The starting design is a nanobody modelled against a DUF1127 domain-containing protein from Palleronia. Structures and outcomes here all come from computation, and none has been measured.

Target: MAALTDIRFDTSIIARTRTAIRTHLARRAEYNRVYNELARMSQRDLDDIGVARGNIDAIAREAAAGY

Starting nanobody: QVQLQESGGGLVQPGGSLRLSCAASGLTSRPLPMSWYRQAPGKERELVATTIGSTGSTQYADSVKGRFTISRDNAKNTVSLQMNSLKPEDTAVYYCNLFVLGRGRLQSYWGQGTQVTVSS

Modelled complex:
């Protein structure tokens, strides 16, 4: 059997890991951006754009999922 | 030059059904929530139903739960509202609303409205 000290690194594994980290950070940043923009709006502003305050989290999650 | 085209309104008897449809053209980004609002004469506009996106989350006003169903077709940027067991109190102009996240900006678009009248 191959010993654990005979570990081989694949540059594609490193690149995929870096991309996954960048994607996670971008999604978190987009979530925070959308959430904060909506959360600071008045109730009147939210009503005018068709957003219920209770839906802000779900909207921010959906925006982030597009990354 | 986003354009929303609502259709499907009309006159029905109490207990009847209608299906509203709203098709969007000119969008440069996917809409996040797609919603239906209504406004009866002398009343404030109220949220009827919303569907937020690919997660399938939906919300309904208490007065329509169990009777109305919202659905969306993301490929066609179309949102629909199936209205069953209609009551006279459902009489209103129904508006579709799309909330779109543009390049760093939040944009909301409203249709012109379609009349729904529930009367004997």
């Amino acid at each position: 059997m191959a010993a654990l000290t005979d570990i081989r690194f694949d540059t594609s594994i490193i690149a995929r890991t870096r991309t996954a980290i960048r994607t996670h950070l971008a999604r978190r940043a987009e979530y925070n951006r959308v959430y904060n923009e909506l959360a600071r709006m008045s109730q009147r502003d939210l009503d005018d754009i068709g957003v219920a305050r209770g839906n802000i989290d779900a909207i921010a999650r959906e925006a982030a999922a597009g990354y | 030059q986003v354009q929303l085209q609502e259709s499907g309104g009309g006159l029905v008897q109490p207990g009847g059904s209608l299906r509203l449809s709203c098709a969007a053209s000119g969008l440069t980004s996917r809409p996040l929530p797609m919603s239906w609002y209504r406004q009866a004469p002398g009343k404030e506009r109220e949220l009827v139903a919303t569907t937020i996106g690919s997660t399938g989350s939906t919300q309904y006003a208490d007065s329509v739960k169990g009777r109305f169903t919202i659905s969306r077709d993301n490929a066609k940027n179309t949102v629909s509202l199936q209205m069953n067991s209609l009551k006279p109190e459902d009489t209103a102009v129904y508006y579709c609303n799309l909330f779109v996240l543009g390049r760093g900006r939040l944009q909301s678009y409203w249709g012109q409205g379609t009349q729904v009248t529930v009367s004997s």

Numbering runs sequentially along each chain, without an antibody scheme. In CDR1, Arg30 forms a salt bridge with target Glu62, while Leu32 and Pro33 rest on target Ala63 and Ile59. In CDR2, Ile52 lies against the target's Asn55, Ala58 and Ile59, and Ser54 and Gln59 hydrogen-bond to its Glu62 and Asn55.

CDR3 sets Phe99, Leu101 and Leu106 on a largely hydrophobic surface. The nanobody's Ser108, Tyr37 and Trp110 hydrogen-bond to the target backbone from Asp48 to Gly50. This design is the first incumbent, the best so far, against which a variant is compared.

## Arg105 to glutamate

With glutamate in place of Arg105 in CDR3, computed binding is essentially unchanged. The arginine only grazes target Arg33. Reversing the charge could in principle attract that residue, but the glutamate is not placed with confidence, and the incumbent stays.

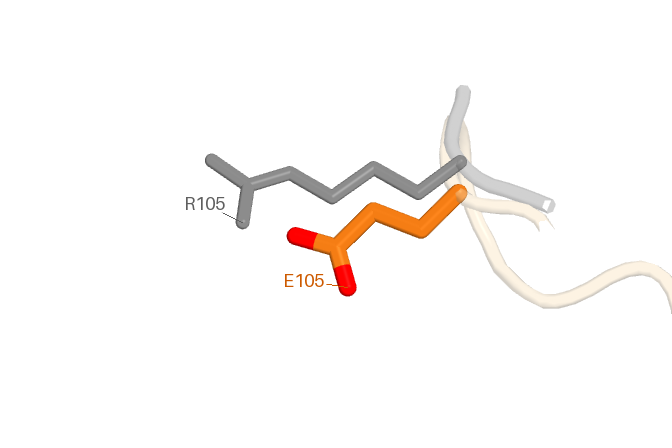
Glutamate in place of Arg105, with the old side chain gray and the new one orange; target residues, blue in these close-ups, are too distant to be drawn. In every panel, a dashed line is a polar contact in that particular model; the text counts only contacts that most of the models share.

## Gly104 to glutamate

Glutamate in place of Gly104 leaves the modelled interface about level. This CDR3 glycine also just brushes target Arg33. The acid's position is uncertain, so there is no evidence of a salt bridge, and it is not kept.

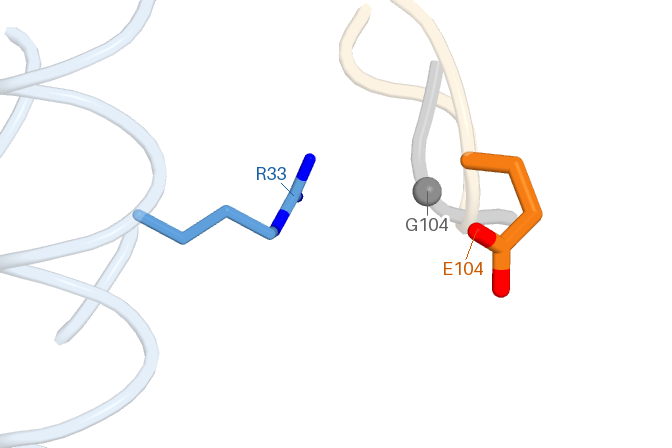
Glutamate in place of Gly104, with target Arg33.

## Gly104 to alanine

Alanine in place of Gly104 makes no real difference to computed binding. The added methyl group finds no lasting contact with the target, and the glycine stays.

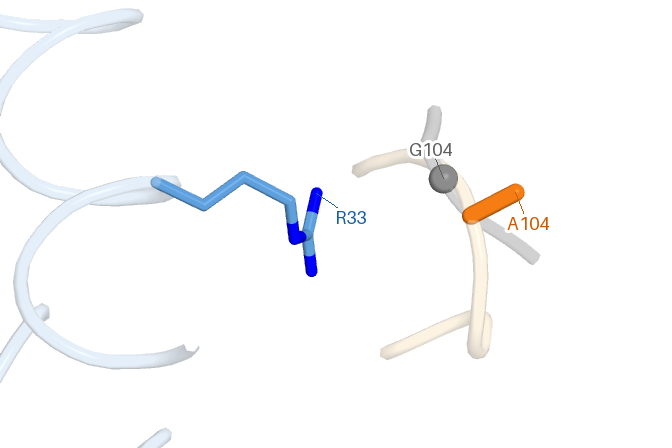
Alanine in place of Gly104, with target Arg33.

## Gly104 to glutamine

The modelled interface holds steady with glutamine in place of Gly104. The long, neutral amide finds no consistent partner and is dropped. Acidic, small and polar replacements all fare alike, which suggests that a side chain here contributes little.

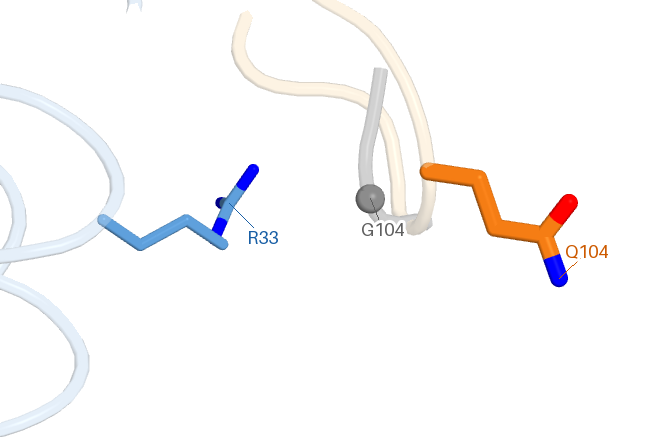
Glutamine in place of Gly104, with target Arg33.

## Ser108 to glutamine

Glutamine in place of Ser108 brings computed binding down. The CDR3 serine sits against target Ile49 and hydrogen-bonds to its backbone, whereas the glutamine cannot be located reliably. A small hydroxyl side chain probably fits this close approach better, and serine remains.

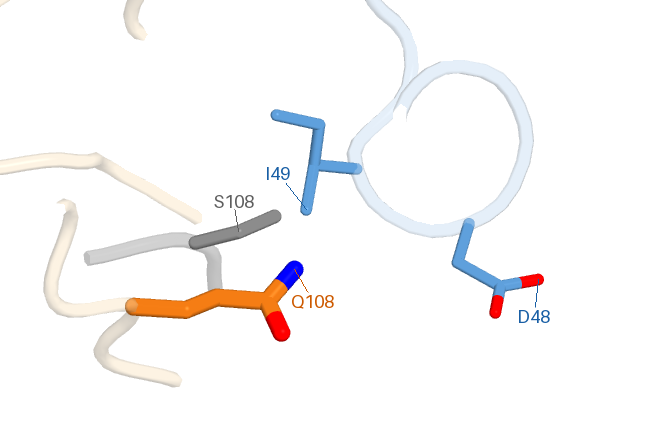
Glutamine in place of Ser108, with target Asp48 and Ile49.

## Phe99 to leucine

With leucine in place of Phe99 in CDR3, the modelled interface improves greatly. The phenylalanine packs against target Ile49, Val51 and Ile59, which the leucine touches only lightly. Elsewhere, binder Leu32 gains packing on target Ile59, and binder Thr55 on target Glu62.

One reading is that the ring is too bulky for this patch, and a smaller hydrophobic group lets the other loops settle closer. This variant becomes the incumbent.

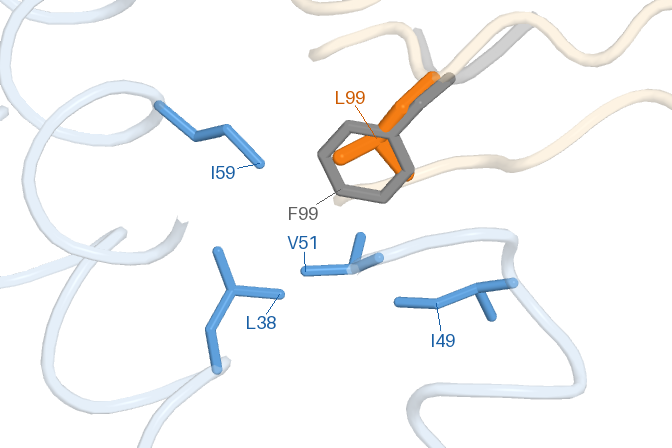
Leucine in place of Phe99, with target Leu38, Ile49, Val51 and Ile59.

## Gly53 to serine

Computed binding goes down with serine in place of Gly53 in CDR2. The glycine hardly reaches target Glu62, while the serine hydrogen-bonds to it through both backbone and side chain. Binder Tyr37 and Leu99 also gain contacts.

However, binder Thr55 loses its backbone hydrogen bond and packing with Glu62. The new bonds may come at the cost of a better loop arrangement, and the incumbent keeps glycine.

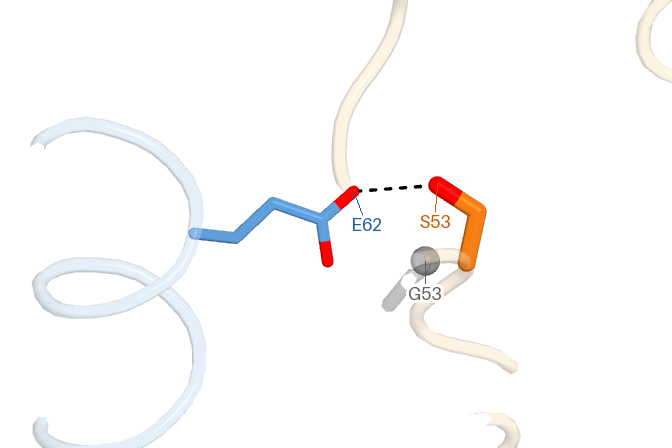
Serine in place of Gly53, with target Glu62.

## Val100 to threonine

Threonine in place of Val100 has no appreciable effect on the modelled interface. Neither of these similarly shaped residues makes steady contact with the target from this CDR3 position. Binder Thr55 stops packing on target Glu62 at no evident cost, and valine is retained.

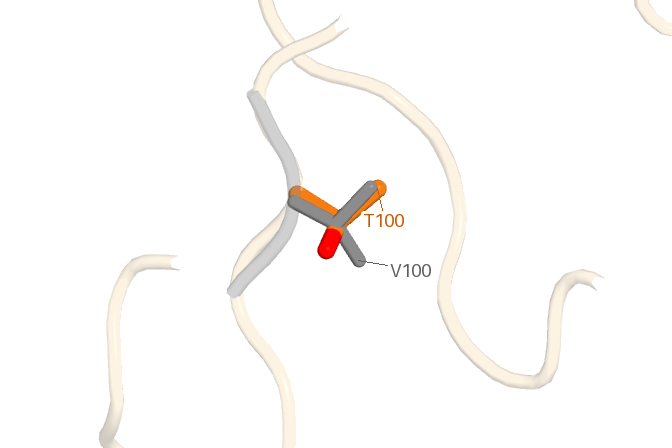
Threonine in place of Val100, with no target residue near enough to draw.

## Asn97 to aspartate

With aspartate in place of Asn97, the modelled interface deteriorates sharply. The asparagine, at the base of CDR3, lightly touches target Ile49 and Gly50, and the aspartate has no dependable placement. A negative charge may be costly beside this loop, which follows target Asp47 and Asp48, though the contacts do not establish that. Asparagine stays.

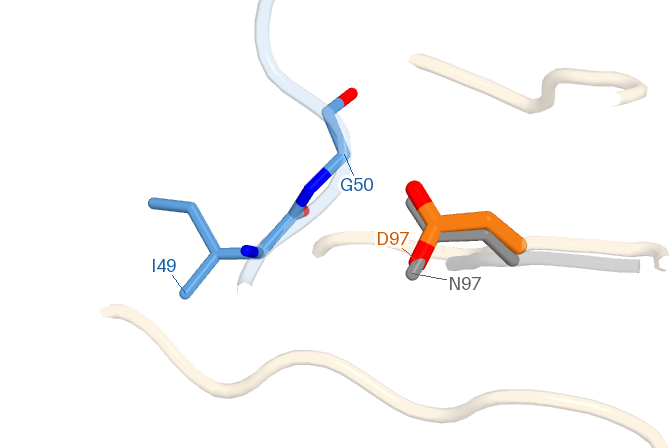
Aspartate in place of Asn97, with target Ile49 and Gly50.

## Ile52 to phenylalanine

Phenylalanine in place of Ile52 lowers computed binding, so it is not adopted. In the incumbent, the isoleucine packs against target Asn55, Ala58, Ile59 and Glu62, and the ring keeps all but Glu62.

Binder Tyr37 gains a hydrogen bond to the backbone of target Val51, but binder Leu32 leaves target Ile59 and binder Thr55 loses its hold on Glu62. The ring seems to suit this helix face less well than a compact, branched side chain.

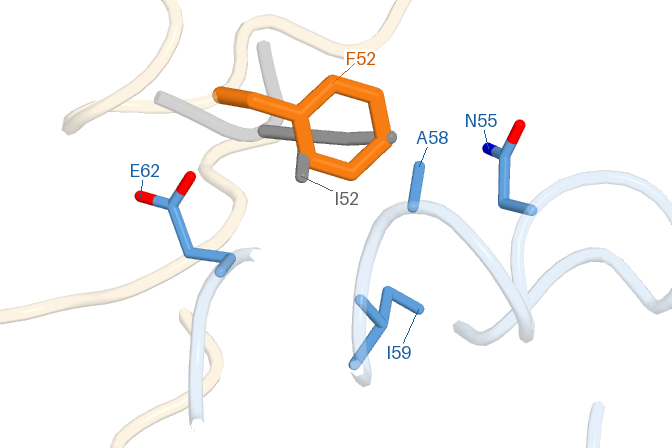
Phenylalanine in place of Ile52, with target Asn55, Ala58, Ile59 and Glu62.

## Pro33 to glutamine

Computed binding goes up with glutamine in place of Pro33 in CDR1. The proline's packing on target Ile59 gives way to a hydrogen bond with the backbone of target Gly50. Binder Leu99 now packs on Ile59, and binder Leu101 on target Ala63.

In exchange, binder Leu32 leaves Ile59, while binder Arg30 loses a backbone hydrogen bond to target Glu62 and Ile52 its packing there. The gain plausibly comes from an amide reaching the target's loop backbone while leucine covers the hydrophobic surface. This is the new incumbent, carrying Gln33 and Leu99.

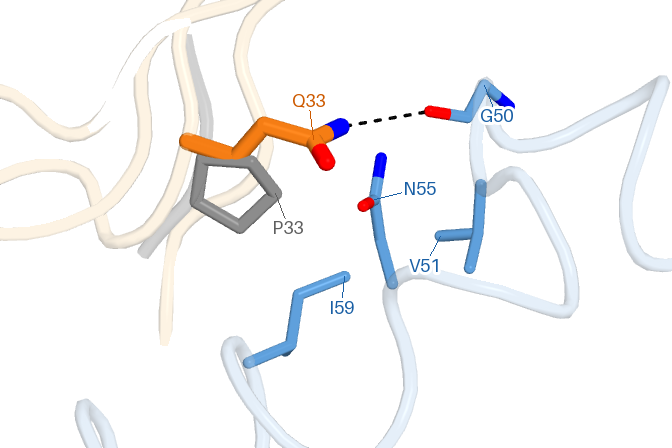
Glutamine in place of Pro33, with target Gly50, Val51, Asn55 and Ile59.

## Leu32 to glutamate

Glutamate in place of Leu32 sends computed binding far down. The leucine lies against target Glu62 and Ala63, whereas the glutamate merely skims Glu62 and the binder's pose shifts. Binder Arg30 loses its salt bridge, and Leu101 takes over from Leu99 on target Ile59. Lost hydrophobic packing and repulsion from Glu62 are likely causes, and leucine stays.

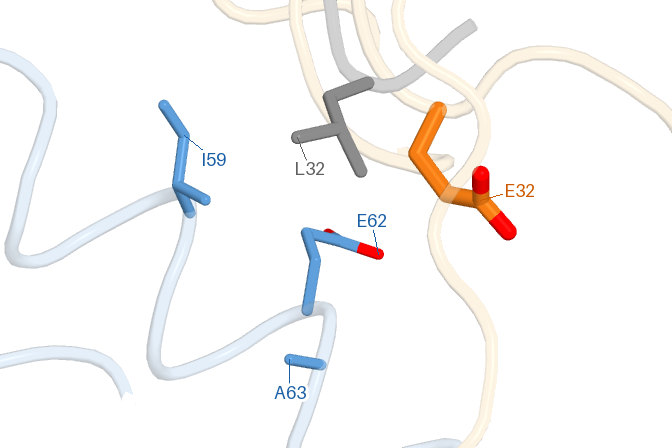
Glutamate in place of Leu32, with target Ile59, Glu62 and Ala63.

## Ser54 to arginine

Arginine in place of Ser54 leaves computed binding much as it was. In the incumbent, the serine has only marginal contact with target Glu62. The arginine hydrogen-bonds to that residue through its backbone, but its charge yields no salt bridge, and it is not carried forward.

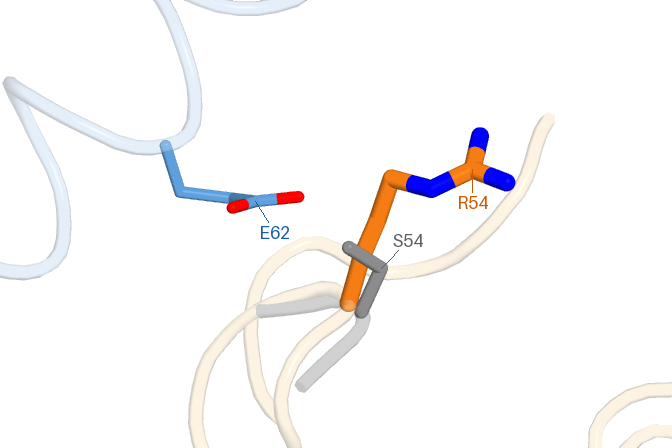
Arginine in place of Ser54, with target Glu62.

## Asn97 to methionine

The modelled interface deteriorates with methionine in place of Asn97, and the incumbent stands. Methionine turns a light touch into packing on target Gly50, and binder Leu32 regains target Ile59. But binder Tyr37 stops packing on Gly50, Ser108 loses its hydrogen bond to target Ile49, and Leu101 leaves target Ala63. Taken with the aspartate result, this suggests a site that needs a residue both small and neutral.

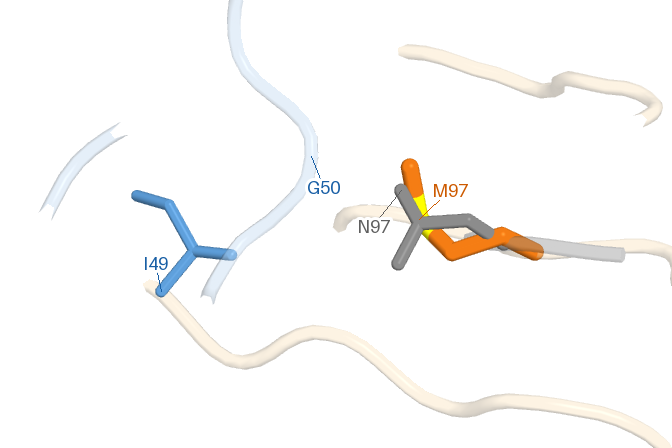
Methionine in place of Asn97, with target Ile49 and Gly50.

## Ile52 to glutamate

Putting glutamate in place of Ile52 reduces computed binding. Packing on target Asn55 and Ile59 disappears, leaving only Ala58, although binder Arg30 regains its backbone hydrogen bond to target Glu62. As with phenylalanine, the isoleucine's fit seems hard to reproduce, and an acid near Glu62 may add a penalty. Isoleucine is kept.

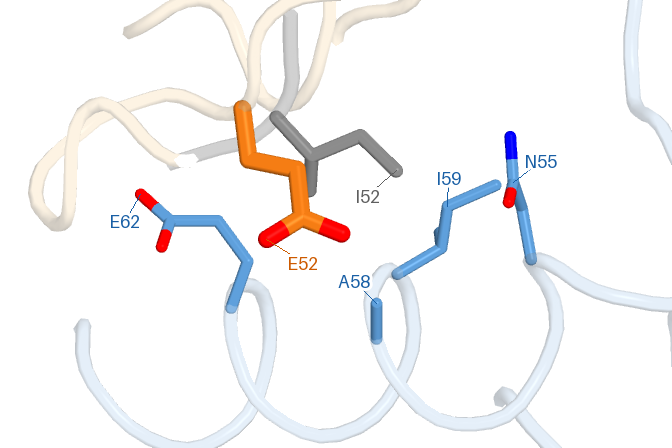
Glutamate in place of Ile52, with target Asn55, Ala58, Ile59 and Glu62.

## Ser108 to threonine

With threonine in place of Ser108, the modelled interface deteriorates, and serine stays. Threonine preserves both the packing on target Ile49 and the hydrogen bond to its backbone, while binder Leu32 and Leu106 gain packing on target Ile59 and Glu37. These contacts do not explain the decline, though limited room would fit both this result and the glutamine one.

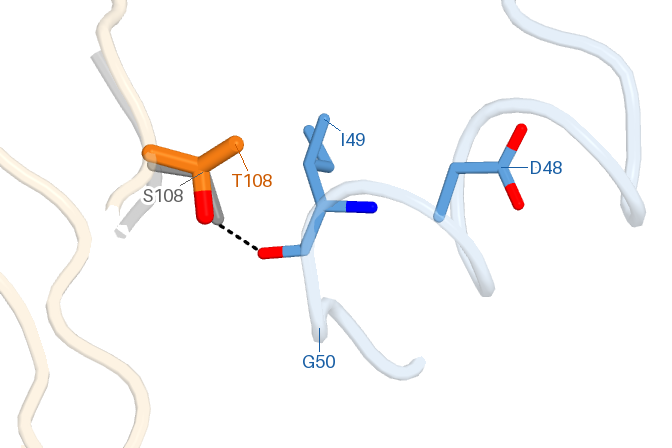
Threonine in place of Ser108, with target Asp48, Ile49 and Gly50.

## The resulting design

The best design has leucine in place of Phe99 and glutamine in place of Pro33. Its computed binding is far above that of the start, and its interface is predicted with moderate confidence.

Final nanobody: QVQLQESGGGLVQPGGSLRLSCAASGLTSRPLQMSWYRQAPGKERELVATTIGSTGSTQYADSVKGRFTISRDNAKNTVSLQMNSLKPEDTAVYYCNLLVLGRGRLQSYWGQGTQVTVSS

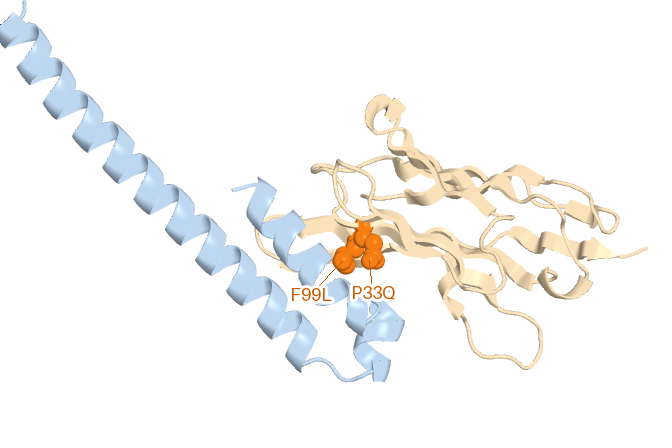
The whole final complex, with the target pale blue, the binder pale orange and the side chains that differ from the start as orange spheres.

## What the predictions favor

On the target's hydrophobic surface, the predictions favor aliphatic side chains: binder Leu99 on Val51 and Ile59, Ile52 on Asn55, Ala58 and Ile59, and Leu32 on Glu62 and Ala63. Binder Leu101 and Leu106 extend this packing, and Arg30 pairs with target Glu62, though these positions were not varied.

Along the target backbone from Asp47 to Gly50, the model relies on hydrogen bonds from binder Gln33 and Ser108, and from the untested framework residues Tyr37, Arg45 and Trp110. A small, neutral Asn97 is favored beside them, as is glycine at binder position 53.

On the binder, the predictions argue against phenylalanine at 52 or 99, acids at 32, 52 or 97, and extra bulk at 53, 97 or 108. The replacements tried at 54, 100, 104 and 105 make little difference.